A tryptophan on a loop of a bacterial beta-glucanase marks one end of the site considered here, which runs past a cluster of histidines and across several strands. The binder is a nanobody of 115 residues.

Target sequence: MISMLLAAAISTLPQTSAAPSGYALTWSDEFAGDGLPDASRWRYDTQANKTGWYNEELQYYSAARPENARIEDGVLIIEARRETLNPPPADWGGQAYTSARMISTSAWSRGFIETRAKIPCGRGSWPAIWMLPEKAVGWPIGGEIDIMEHVGHRPGVVHGSIHTEAYNHVKGTQSTATRQVADACDAFHRYQVRWTPDEIVFLIDDQPFHRFANDQTGDVETWPFDKPFHLILNVAVGGTWGGEEGVDDAVFPQRMEVDYVRVYQPAD

Starting nanobody: QVQLVESGGGLVQAGGSLRLSCAASGFAFSNQSMYWYRQAPGKEREWVAAINNDGTFTEYADSVKGRFTISRDNAKNTVYLQMNSLKPEDTAVYYCYVDLYREYWGQGTQVTVSA

All structures and effects described here are computed predictions, and real binding may differ. Numbering runs sequentially along each chain, without an antibody scheme, and every residue named above 140 is the target's. Each step makes one replacement in the parent, the best design so far.

What does Y35L do in CDR1, where the binder's tyrosine hydrogen bonds to both the side chain and backbone of target T178?

Result: The replacement is predicted to impair binding. Leucine only grazes T178 and has no hydroxyl for hydrogen bonding. Binder S33 picks up a bond to the T178 backbone and E59 leans against target R179, but these apparently do not compensate. Y35 stays.

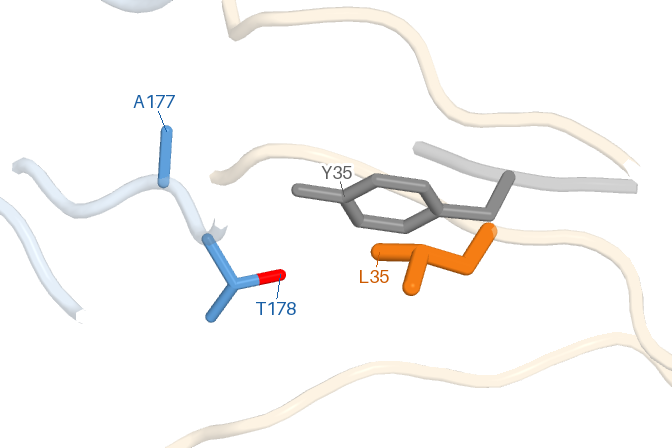
Y35L beside target A177 and T178, with the old side chain in gray, the new one in orange and target residues in blue. Here and below, any dashes link polar atoms that lie close in one sampled model; the text follows the consensus of the predictions, so the two can differ.

In CDR2, F57 rests on target V201, P208, F209 and H210. What happens when F57Y adds a hydroxyl to its ring?

Result: Predicted binding is essentially unchanged. Tyrosine covers the same patch and also reaches R211, while binder N31 loses touch with target Y167. The shared ring probably does the work, and the parent keeps phenylalanine.

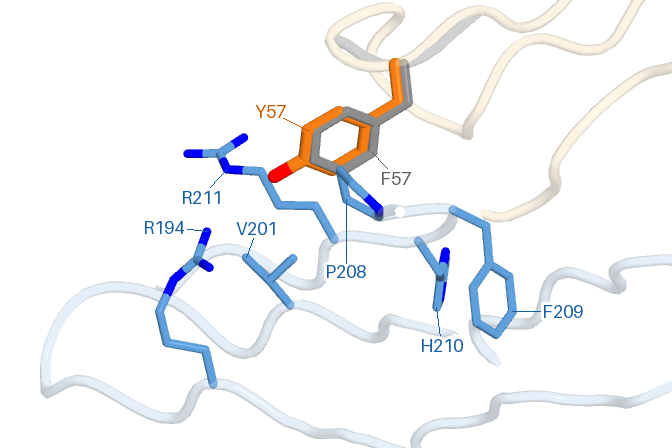
F57Y with target V201, P208, F209, H210 and R211.

A28 in CDR1 touches target T173. How does the longer side chain of A28L fare?

Result: This design is predicted to bind more tightly, and it becomes the parent. Leucine keeps the T173 contact and extends to Y167, which binder N31 no longer touches. Laying a nonpolar side chain against that aromatic ring plausibly buries surface that alanine cannot reach.

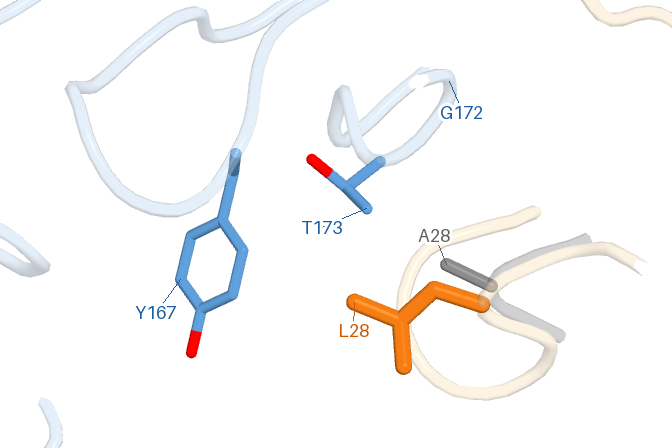
A28L near target Y167, G172 and T173.

R102 in CDR3 forms a salt bridge with target E244. What follows when R102S removes the charge?

Result: By the model, the nanobody is about as likely to bind as before. Serine makes only glancing contact with E244, so the bridge seems to contribute little, as is common for charge pairs exposed to water. The parent retains R102.

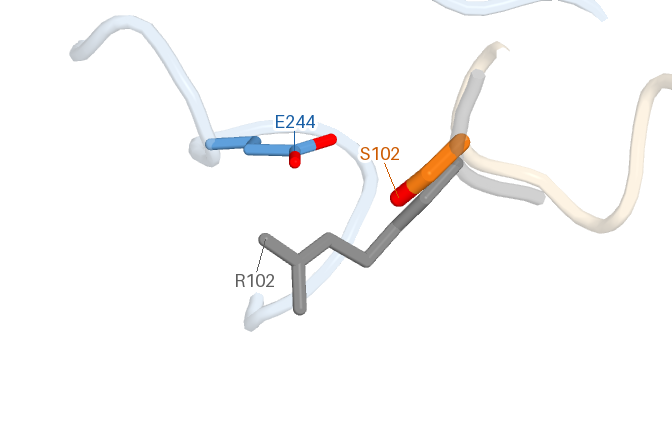
R102S opposite target E244.

Another salt bridge joins D54 in CDR2 to target R211. What comes of trading it for an aromatic ring with D54Y?

Result: Predicted binding is greatly reduced. Tyrosine lies against R211, F212 and A213 and hydrogen bonds to the A213 backbone, and binder N31 and Q32 gain bonds too. However, the charge pair is gone, and F57, which reaches R211 in the current parent, loses that contact. The acid appears to be worth more than the added contacts, and it stays.

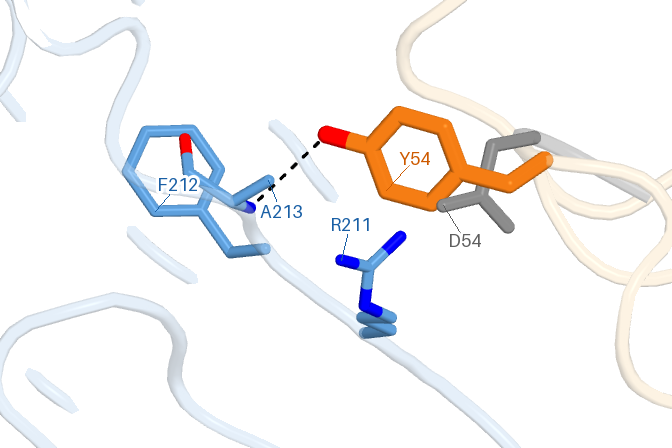
D54Y alongside target R211, F212 and A213.

How does F57N, a small polar amide, fare where the binder's phenylalanine spans target V201 and P208 through R211?

Result: The model makes this design far less likely to bind. Asparagine hydrogen bonds to the P208 backbone but gives up the packing across the patch. Losing that largely nonpolar contact is the likely cost, and a closer approach of binder R102 to target E244 does not repay it.

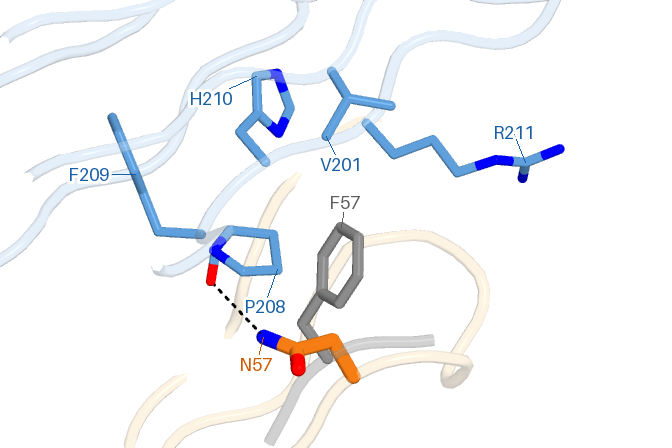
F57N with target V201, P208, F209, H210 and R211.

F27 in CDR1 has no lasting contact with the target. What does F27R bring?

Result: It is predicted to diminish binding sharply. Arginine touches target G172 and bonds to its backbone, and binder N31 regains Y167. But L28 loses both Y167 and T173, and the R102 salt bridge disappears. Phenylalanine here often tucks into the nanobody itself, so it may hold CDR1 in the shape its neighbours need.

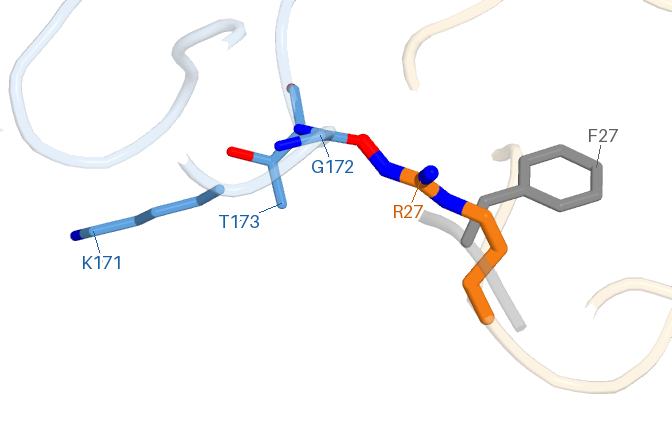
F27R near target K171, G172 and T173.

S33 in CDR1 pairs backbone to backbone with target T176 and sits against A177. What is the effect of dropping its hydroxyl with S33A?

Result: The replacement is predicted to boost binding, and the new parent carries both L28 and A33. Alanine makes the same contacts as serine, so they do not explain the gain. Perhaps a methyl group suits the spot beside A177 better than a hydroxyl with no target partner.

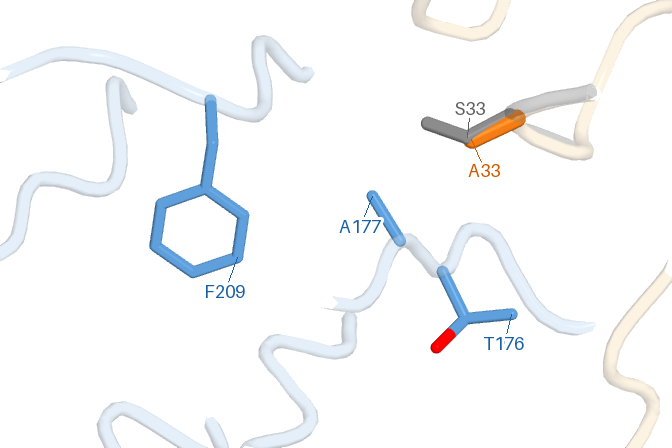
S33A with target T176, A177 and F209.

N53 in CDR2 hydrogen bonds to the backbone of target R211. What changes with the imidazole ring of N53H?

Result: The design is predicted to bind much more weakly, and N53 stays. Histidine still bonds to the R211 backbone, leaving the loss unexplained by contacts. The bulkier ring may strain the loop or fit poorly against the strand.

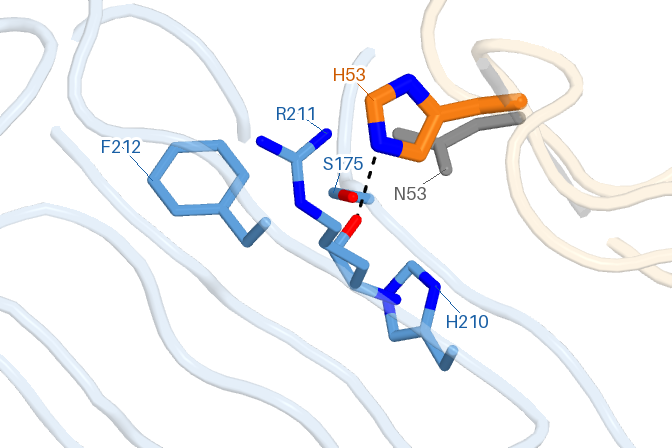
N53H near target S175, H210, R211 and F212.

And Q32H, in CDR1, where glutamine bonds to the backbone of target Q174?

Result: Predicted binding is reduced. Histidine preserves the bond and adds contact with Q174 and T176, so no lost interaction accounts for the drop. Flexible glutamine may simply reach its partner more comfortably than a rigid ring, and it remains.

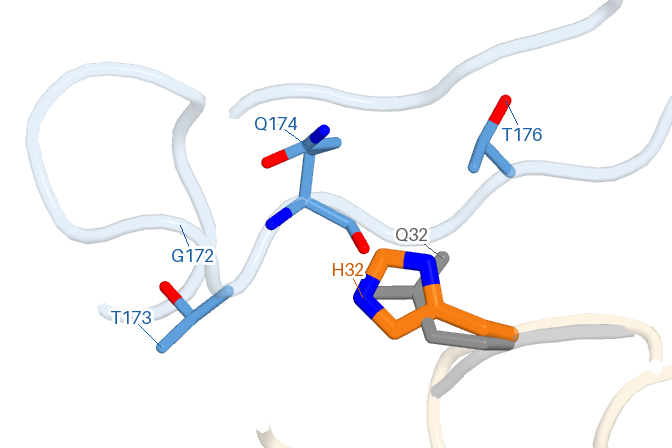
Q32H with target G172, T173, Q174 and T176.

N31 in CDR1 bonds to the backbone of target T173, touches S175 and pairs its own backbone with T176. Where does N31R lead?

Result: This replacement is predicted to impair binding severely. Arginine keeps the T176 pairing and the S175 contact, adds hydrogen bonds with Y167 and S175, and lies along Y167, but the T173 bond is lost. The short amide probably pins the loop in a way that a long, charged side chain cannot.

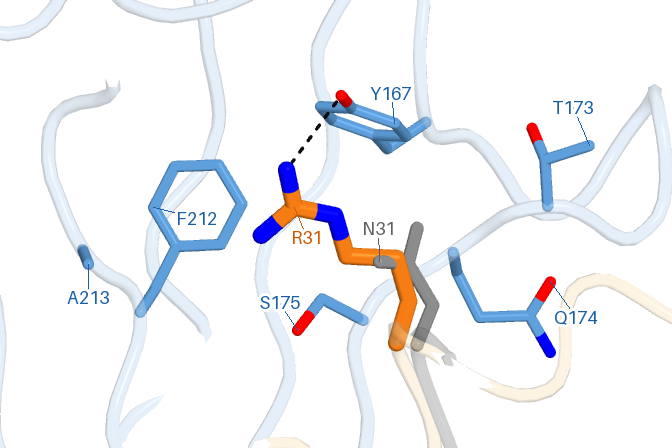
N31R among target Y167, T173, Q174 and S175.

What does a negative charge do at binder position 57, with F57D replacing the ring that covers target V201 and P208 through R211?

Result: The nanobody is much less likely to bind, by the model. Aspartate holds no stable contact with the target, even with R211 nearby. Binder Y101 gains a hydrogen bond to target E149, but a small, strongly hydrated group seems a poor match for the patch that F57 covers.

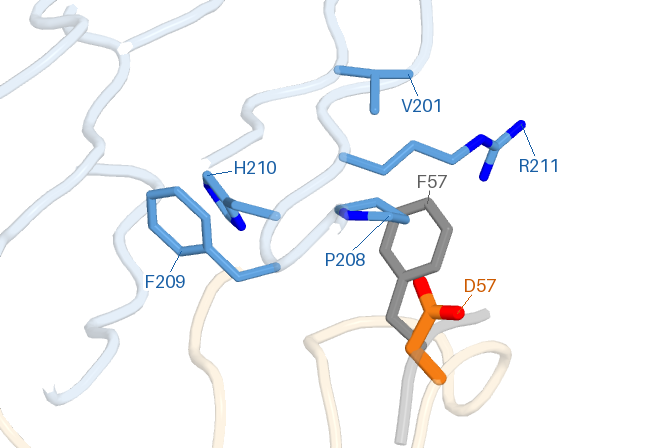
F57D with target V201, P208, F209, H210 and R211.

F57H puts a different aromatic ring over that same target patch. How does it compare with phenylalanine?

Result: Predicted binding is reduced by a wide margin. Histidine touches only P208, while binder D54 settles closer against R211. Aromaticity alone is apparently insufficient, since this ring is smaller and more polar than those of phenylalanine and tyrosine.

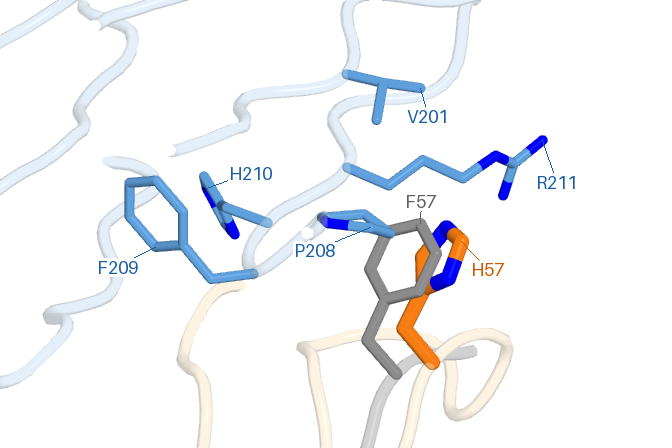
F57H with target V201, P208, F209, H210 and R211.

Y101 in CDR3 nestles among target H159, H163, H169, Q174 and W241. It hydrogen bonds to S161 and H163, and through its backbone to W241. What does Y101H do here?

Result: The design is predicted to bind more weakly. Histidine keeps the backbone bond and the contact with W241 but loses the rest. It is probably too short to fill the histidine-lined pocket or reach the partners of the tyrosine hydroxyl, and Y101 stays.

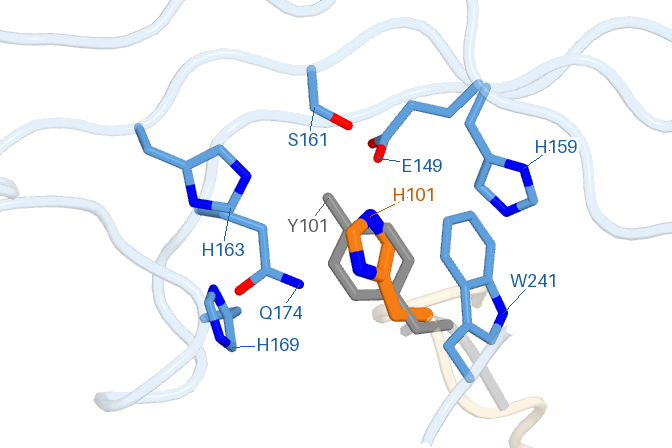
Y101H among target H159, S161, H163, H169, Q174 and W241.

N52 in CDR2 only brushes target F209, H210 and R211. What happens when N52L makes it nonpolar?

Result: It is predicted to diminish binding greatly. Leucine settles against F209 and H210, and binder Q32 gains a bond to the T176 backbone, but F57 loses V201, F209 and H210. Leucine seems to compete with the ring for the same surface, and asparagine may also help shape the loop.

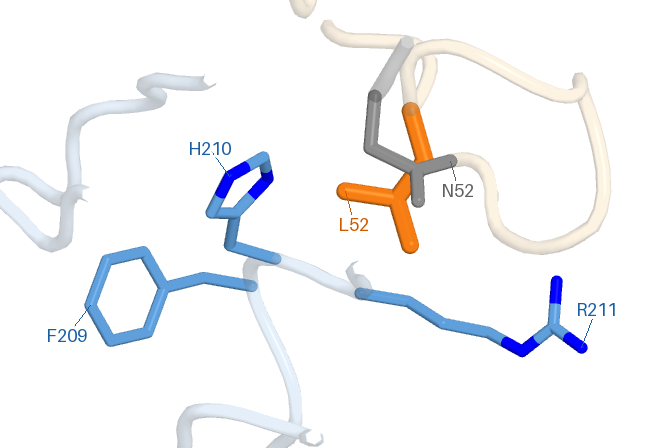
N52L beside target F209, H210 and R211.

How does F57L fare, with a branched nonpolar side chain where the ring meets target V201 and P208 through R211?

Result: Predicted binding is reduced, though less than with asparagine, aspartate or histidine. Leucine holds P208, F209 and H210 but misses V201 and R211. Taken together, the replacements here suggest that nonpolar character matters and that a broad ring spans the patch best.

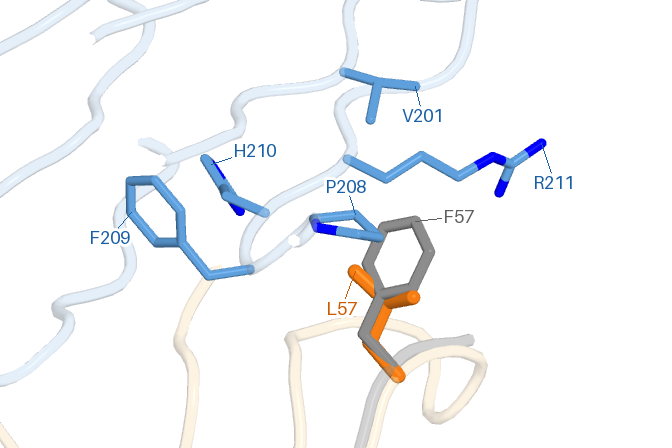
F57L with target V201, P208, F209, H210 and R211.

The best design overall is A28L+S33A. It is predicted to bind far more tightly than the starting nanobody, and its modelled interface is confident.

Final nanobody: QVQLVESGGGLVQAGGSLRLSCAASGFLFSNQAMYWYRQAPGKEREWVAAINNDGTFTEYADSVKGRFTISRDNAKNTVYLQMNSLKPEDTAVYYCYVDLYREYWGQGTQVTVSA

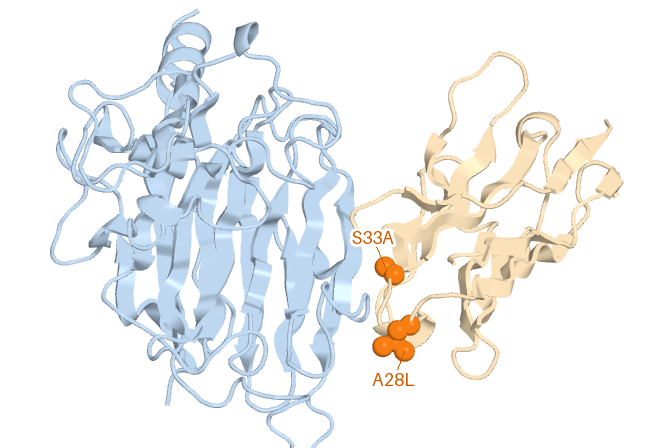
The final complex, with the target in pale blue, the binder in pale orange and the side chains of A28L+S33A as orange spheres.

What, then, does this target want? Along its stretch from T173 to T178, the predictions favor a CDR1 with leucine at 28 reaching Y167, alanine at 33 beside A177, and the hydrogen bonds of N31, Q32 and Y35. In CDR2 they favor phenylalanine or tyrosine at 57 over the V201 and P208 patch, with asparagine at 53 and an acid at 54 engaging R211. In CDR3 they favor tyrosine at 101, filling the pocket beside W241.

Binder E59 pairs with target R179, and Y97, D99 and E103 surround R154, although no step tests these. The charge at binder position 102 appears dispensable.

The predictions argue against small or polar substitutes for the ring at 57, shorter side chains at 35 and 101, and bulkier ones at 31, 53 and 54. They also favor keeping F27 and N52, which hardly meet the target themselves but whose replacement costs their neighbours contacts.